# Reshaping a minibinder against a DUF2505 protein

A phenylalanine on one of the target's helices stood out at this site, with binder side chains gathered around its ring. Nearby lay a stretch of aliphatic residues, a lysine and a loop arginine. The target was a DUF2505 domain-containing protein from Alcanivoracaceae, possibly a single domain of it, and the binder was a helical, 79-residue minibinder.

Target sequence: MQFERRRTFPVDAATLLAALTSRDYFDARHAMSGITAYRYDAFGPTERGLEIRIAREMEIRSNNVPAFAKRFVGQSATLTTAFLWTRTDRQPYQAQYEFTVGRIPVQVRGTMTLHDDAGGAVQDIRAEITSSVPLVGGKLVELVAGQLDKGLASDYRATLRYLNGERG

Starting design: SEEEELLAEFKRIMFDMFKYWPEVGEKVKARAKEEGISVEEFLKKAFDAYMSGEDDPFTNAMFALMMEYMKKKAEEEAQ

The predicted pose of the binder on its target:
Amino acid sequence: MQFERRRTFPVDAATLLAALTSRDYFDARHAMSGITAYRYDAFGPTERGLEIRIAREMEIRSNNVPAFAKRFVGQSATLTTAFLWTRTDRQPYQAQYEFTVGRIPVQVRGTMTLHDDAGGAVQDIRAEITSSVPLVGGKLVELVAGQLDKGLASDYRATLRYLNGERG
Amino acid sequence: SEEEELLAEFKRIMFDMFKYWPEVGEKVKARAKEEGISVEEFLKKAFDAYMSGEDDPFTNAMFALMMEYMKKKAEEEAQ
């Protein structure tokens, strides 16, 4: 499944890039969402570009868990978000990204660009969502796409709040 | 036995999920037929793989769908 979003911001692309590549921004975004269990597995320049890798732990909650699954309560799944900014010295600024959740057999990969437009910035997001499981993977991809869309909307609002000076 | 009760619970939830998402149910039914086993035998194989901790992509997908189904049903009941 392929998916595209265009978002506009009231700051120029260089200012947006500085935010999106700062630890302060990701710390603030996690705080705004009440997320405390996360770590940075990478955050800095590499030979391939500027790498940001975030691992977030998601725990199986005890409510609404059927009896056969109760033995797994308290186990966690790692949500991994990875960005590689391959061009930051001229517009459009470019990054690759990937998103995975535990053992769920769905891959989210994509690209984003940032460029100036009409006194602000435009962020173009392209994603491909695939599964290695042929029979039921299509429904799972559909559900992940819906969650990604909701997450991008929440991320957009949090980014606007951050650019306005909020920190969580 | 306790294992039989847990398996019965798993099957009930899975068949309820197949009613909620008929396209998932039809694909599972088709796969079971291709393997020459019943849907219930197919579900038992998935249950056993999950309970043993086996990292099988199909089993992982089935359980991810089941957990999302249960979340959606809980949200609908809370409204």

All structures and binding changes described here are computational predictions, not experimental observations. Each variant was built on the current lead, initially the starting design, and compared with it.

## Histidine in place of Glu9

Histidine in place of Glu9, in the binder's first helix, was predicted to diminish binding. The glutamate had rested against the target's Pro66, Ala67 and Phe68 and hydrogen-bonded to the backbone of the latter two. Histidine kept only the Phe68 contact. A salt bridge appeared between binder Glu2 and target Arg71, but apparently could not make up for the lost backbone bonds.

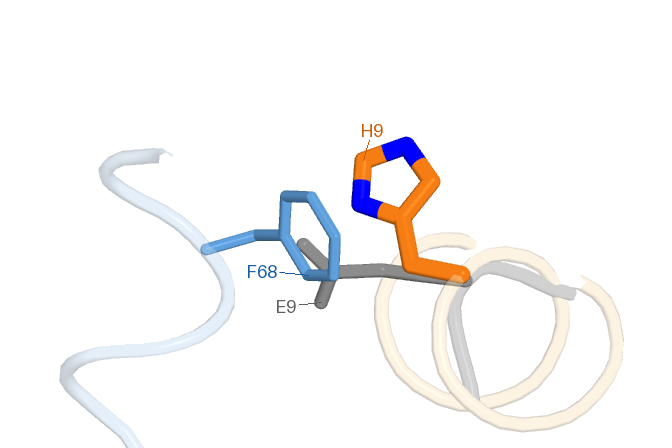
Histidine in place of Glu9 beside Phe68, with the old side chain gray, the new one orange and target residues blue. In every panel, a dashed line is a polar contact in that particular model; the description keeps to bonds found in a majority of the models.

## Glutamate in place of Asn60, leucine in place of Met70

With glutamate in place of Asn60 and leucine in place of Met70, both in the binder's fourth helix, the modelled interaction got much weaker. Asn60 had hydrogen-bonded to the backbone of target Arg103, and Met70 had touched target Pro66. The variant could not be placed reliably. Glutamate lacks asparagine's hydrogen-bond donor and leucine has less reach than methionine, so either may have mattered.

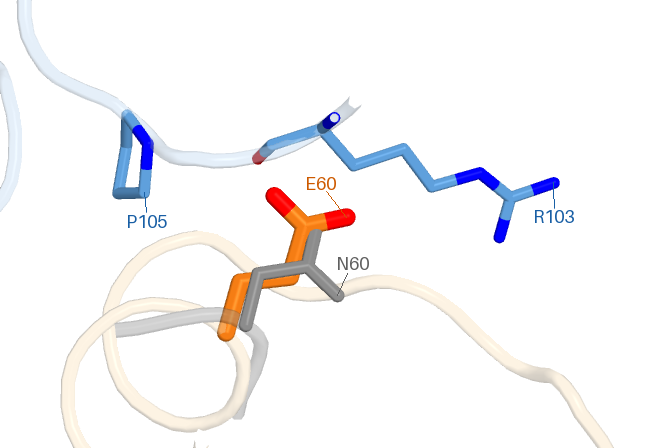
Glutamate in place of Asn60, overlaid on the earlier pose near target Arg103 and Pro105.

## Tyrosine in place of Phe10, valine in place of Phe47

Tyrosine in place of Phe10 and valine in place of Phe47 were together predicted to weaken binding greatly. The original rings, on the binder's first and third helices, had both met target Phe68. No dependable binding arrangement emerged. Adding a hydroxyl and removing a ring may have disrupted this nonpolar cluster.

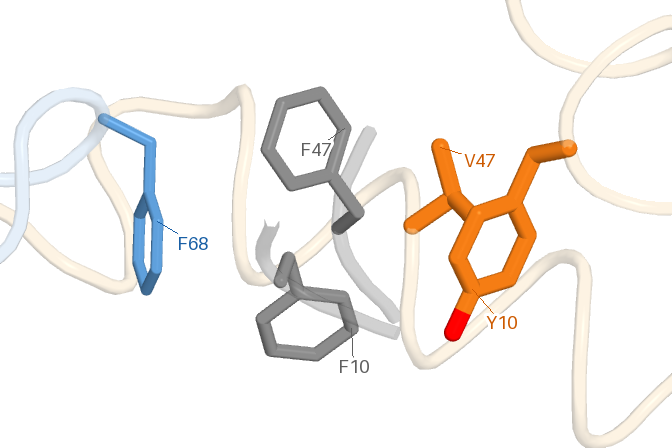
Tyrosine in place of Phe10 and valine in place of Phe47, overlaid on the earlier pose around target Phe68.

## Leucine in place of Phe10

Leucine in place of the binder's Phe10 was predicted to diminish binding. It still reached target Phe68, but binder Glu9 lost its hydrogen bond to the backbone of target Ala67, and binder Leu6 lost touch with that alanine. Although other contacts formed, the full ring seemed better at keeping the first helix seated.

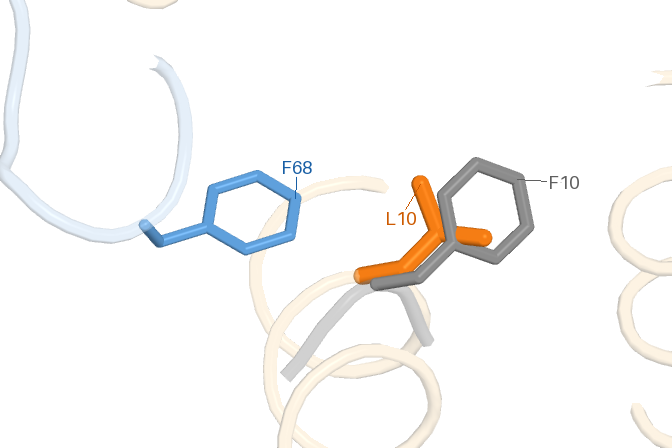
Leucine in place of Phe10, next to target Phe68.

## Arginine in place of Phe47, tyrosine in place of Asn60

The modelled interaction got weaker with arginine in place of Phe47 and tyrosine in place of Asn60. Arginine gave up the phenylalanine's contact with target Phe68 and found no lasting partner on the target. Tyrosine still touched and hydrogen-bonded to target Arg103, though the backbone bond was gone. A charge in the nonpolar cluster was a plausible cost, but the changes were not separated.

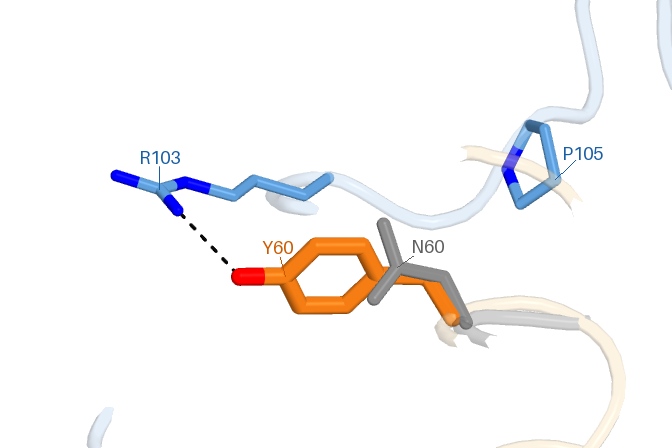
Tyrosine in place of Asn60, near target Arg103 and Pro105.

## Glutamine in place of Trp21, methionine in place of Arg31

Glutamine in place of Trp21, combined with methionine in place of Arg31, was predicted to diminish binding sharply. From a binder loop, Trp21 had lain against target Lys139 and Leu143, while Arg31 in the second helix had met target Leu135. The variant's position on the target was uncertain. Losing the broad indole surface was one possible cause, since glutamine is smaller and more polar.

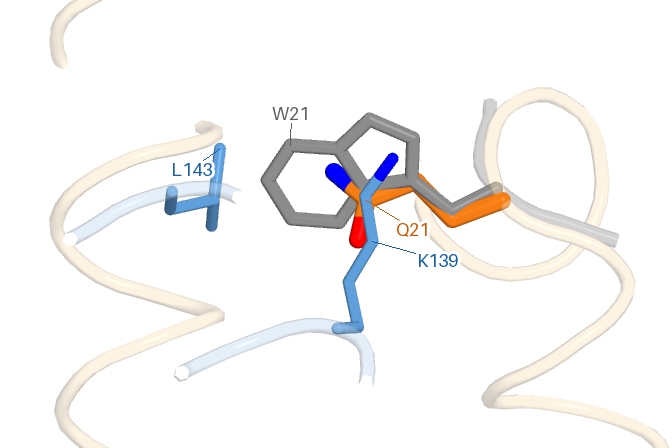
Glutamine in place of Trp21, overlaid on the earlier pose by target Lys139 and Leu143.

## Methionine in place of Leu65

Methionine in place of Leu65, in the binder's fourth helix, made the modelled interaction far weaker. Leucine had nestled among target Val136, Lys139 and Leu140, whereas the variant had no trustworthy placement. Both side chains are hydrophobic, which suggested that leucine's compact, branched shape mattered too.

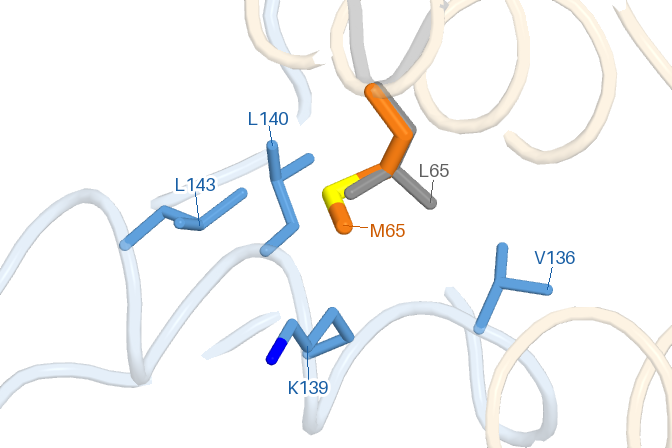
Methionine in place of Leu65, overlaid on the earlier pose among target Val136, Lys139, Leu140 and Leu143.

## Lysine in place of Arg31, alanine in place of Pro57

Lysine in place of Arg31 and alanine in place of Pro57 left predicted binding about the same. Lysine did not maintain arginine's contact with target Leu135. In the binder's fourth helix, Pro57 had only grazed target Pro105, Ser132 and Val133, and alanine still brushed Pro105 and Val133. Neither original residue seemed essential, and the starting design remained the current lead.

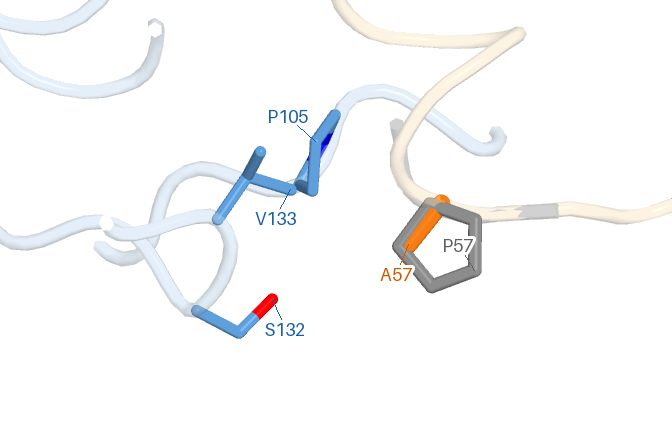
Alanine in place of Pro57, near target Pro105, Ser132 and Val133.

## Arginine in place of Leu65

Arginine in place of the binder's Leu65 was predicted to weaken binding severely. Leucine's fit against target Val136, Lys139 and Leu140 gave way to an unresolved binding arrangement. Arginine's length probably suited this spot poorly, and its positive charge would have sat beside both nonpolar residues and a lysine.

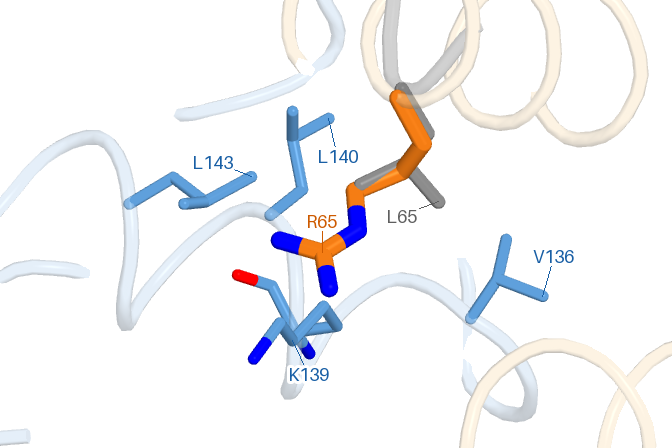
Arginine in place of Leu65, overlaid on the earlier pose among target Val136, Lys139, Leu140 and Leu143.

## Valine in place of Asp55

With valine in place of Asp55, in the loop before the binder's fourth helix, the modelled interaction got weaker. Aspartate had lain against target Arg103, which valine only skimmed. Farther away, binder Glu9 lost its hydrogen bond to target Ala67. An acidic residue may have suited the arginine better, although it had formed no clear salt bridge.

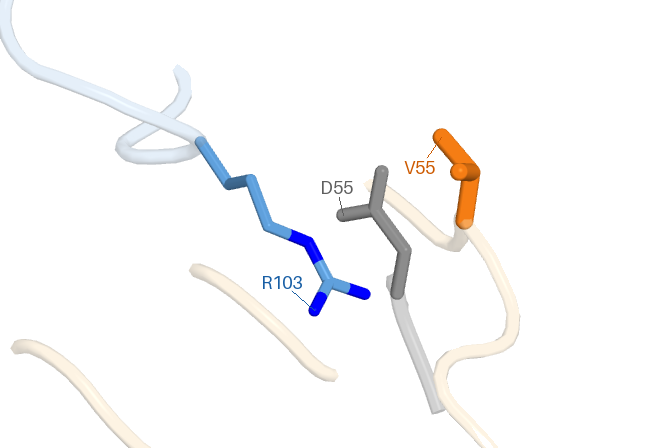
Valine in place of Asp55, beside target Arg103.

## Phenylalanine in place of Leu6, glutamate in place of Arg31

Phenylalanine in place of Leu6, paired with glutamate in place of Arg31, was predicted to diminish binding. In the binder's first helix, leucine had touched target Ala67 and Phe68, while the new ring reached Phe68, Arg71 and Phe72. Glutamate kept the contact with target Leu135. However, binder Glu9 lost its hold on target Pro66 and Ala67, so the bulkier ring may have gained surface by displacing the helix.

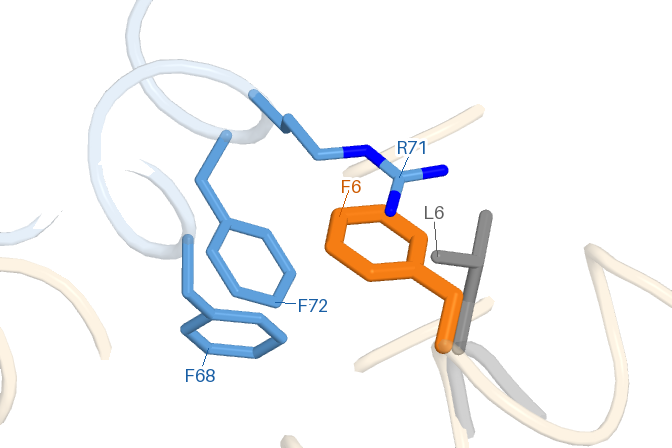
Phenylalanine in place of Leu6, with target Phe68, Arg71 and Phe72.

## Phenylalanine in place of Arg31, methionine in place of Phe63

Phenylalanine in place of Arg31 and methionine in place of Phe63 were together predicted to boost binding. Phe31 met target Leu135 as arginine had, now with a wholly nonpolar side chain. Met63, in the binder's fourth helix, preserved the contact with target Phe68, and neighboring Met62 newly touched target Val136. Better hydrophobic fit was a reasonable explanation, though neither change could be credited alone. This variant became the current lead.

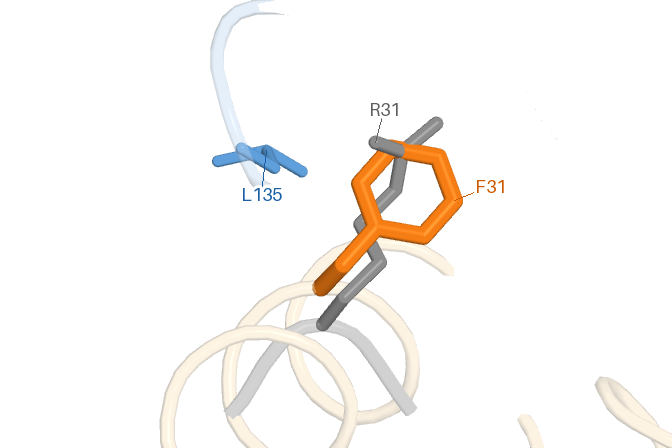
Phenylalanine in place of Arg31, beside target Leu135.

## Arginine in place of Trp21

Arginine in place of the binder's Trp21 made the modelled interaction much weaker. It still touched target Lys139 but lost Leu143, and it brought a positive charge close to the lysine's own. Repulsion and reduced nonpolar coverage probably outweighed a new contact between binder Ala74 and target Asn64.

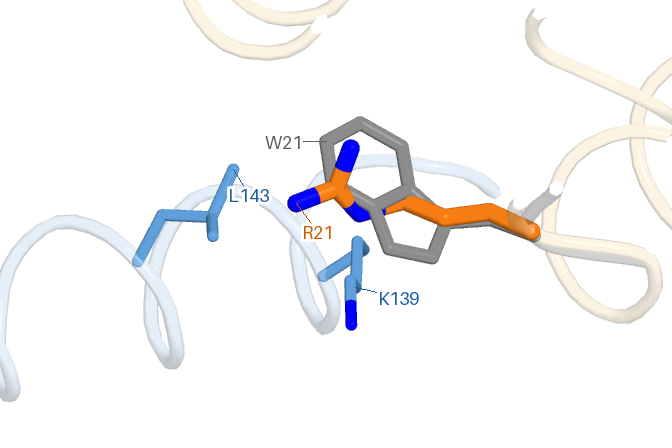
Arginine in place of Trp21, near target Lys139 and Leu143.

## Glutamate in place of Trp21, tyrosine in place of Gly53

Glutamate in place of Trp21 and tyrosine in place of Gly53 were predicted to weaken binding greatly. Tryptophan had covered target Lys139 and Leu143, and the backbone of Gly53, in a binder loop, had hydrogen-bonded to target Arg103. No convincing complex resulted. A charge complementary to Lys139 did not rescue this pair, perhaps because the indole was missing or because tyrosine strained the loop.

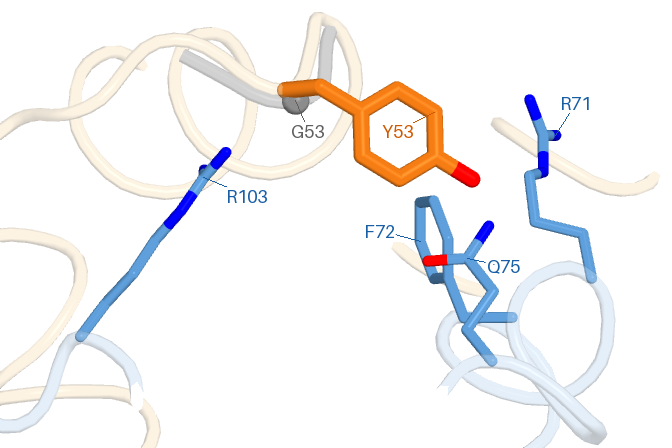
Tyrosine in place of Gly53, overlaid on the earlier pose near target Arg71, Phe72, Gln75 and Arg103.

## Proline in place of Ala46

Proline in place of Ala46, in the binder's third helix, was predicted to strengthen binding greatly. Neither residue made lasting contact with the target, so the contacts did not explain the gain. Proline restricts the backbone and can bend a helix, which might have repositioned nearby side chains. The variant became the current lead, carrying Phe31 and Met63 with it.

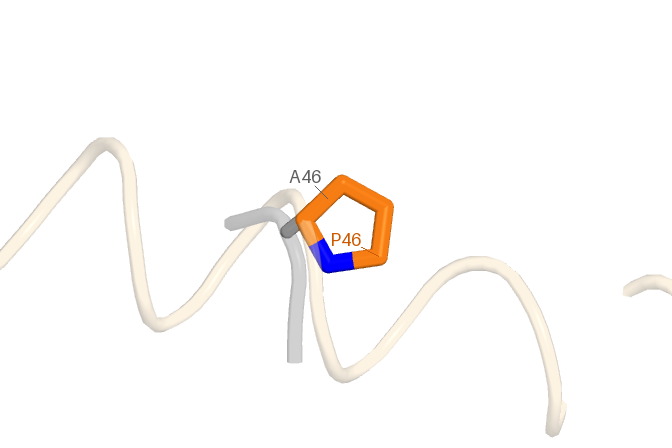
Proline in place of Ala46, with no target residue close enough to be drawn.

## Arginine in place of Glu9

The modelled interaction got weaker with arginine in place of the binder's Glu9. Arginine merely brushed target Phe68, giving up the Pro66 and Ala67 contacts and the backbone hydrogen bonds. Binder Gly53 also lost its bond to target Arg103. As with histidine, the likely problem was the missing carboxylate, a good acceptor for backbone NH groups.

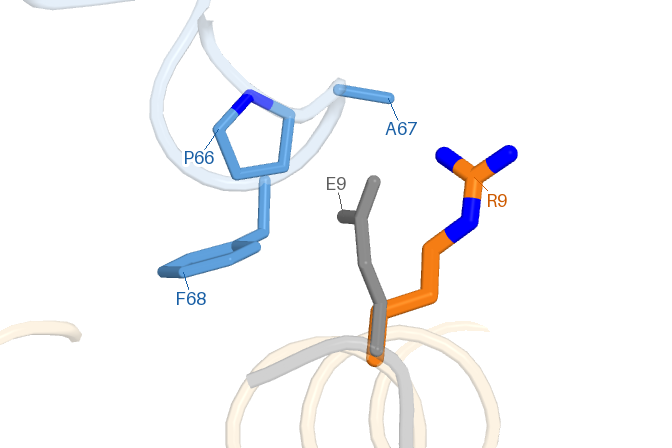
Arginine in place of Glu9, near target Pro66, Ala67 and Phe68.

## Methionine in place of Ala64, aspartate in place of Leu65

Methionine in place of Ala64 and aspartate in place of Leu65 were predicted to diminish binding drastically. In the binder's fourth helix, alanine had sat against target Ile104, and leucine against target Val136, Lys139 and Leu140. The variant could not be positioned with any certainty. Methionine may have crowded the interface, while aspartate would have put a charge into largely nonpolar surroundings.

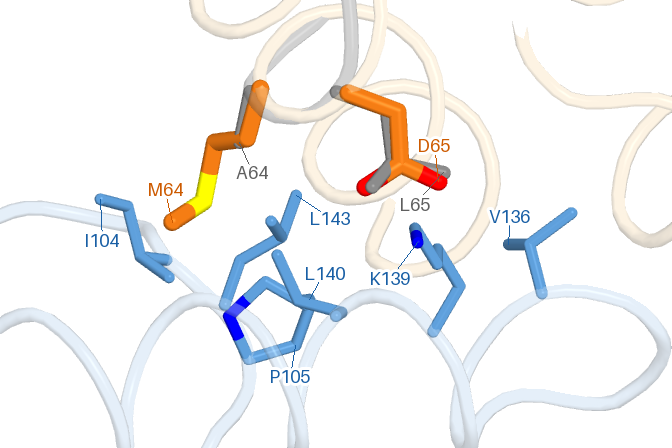
Methionine in place of Ala64 and aspartate in place of Leu65, overlaid on the earlier pose near target Ile104, Val136, Lys139 and Leu140.

## What the predictions favored

The best design overall had phenylalanine in place of Arg31, proline in place of Ala46 and methionine in place of Phe63. It was predicted to bind far more strongly than the starting design, with a confidently modelled interface.

Final design: SEEEELLAEFKRIMFDMFKYWPEVGEKVKAFAKEEGISVEEFLKKPFDAYMSGEDDPFTNAMMALMMEYMKKKAEEEAQ

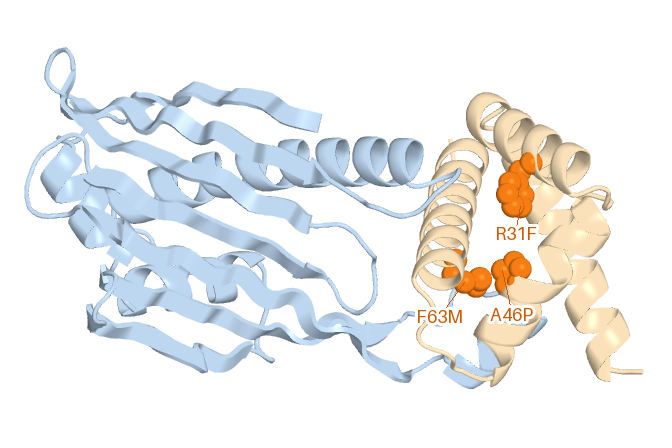
The final complex, with the target pale blue, the binder pale orange and the changed side chains as orange spheres.

Around target Phe68, the predictions favored a nonpolar cluster, including binder Leu6, Phe10, Tyr50, Met51, Met63 and Met66, with Glu9 bonding to the adjacent target backbone. Along target Val136, Lys139, Leu140 and Leu143, they favored branched leucine at binder position 65 and a broad tryptophan ring at 21, with binder Glu23 pairing with the lysine. Target Arg103 was served by the binder's Gly53 backbone, acidic Asp55 and the amide of Asn60.

Gains came from Phe31 and Met63 as a pair, and from Pro46 without direct target contact. The predictions argued against replacing the binder's Glu9 carboxylate, shrinking Phe10, making position 55 nonpolar, putting polar or charged residues at 21, or exchanging Leu65, even for hydrophobic methionine.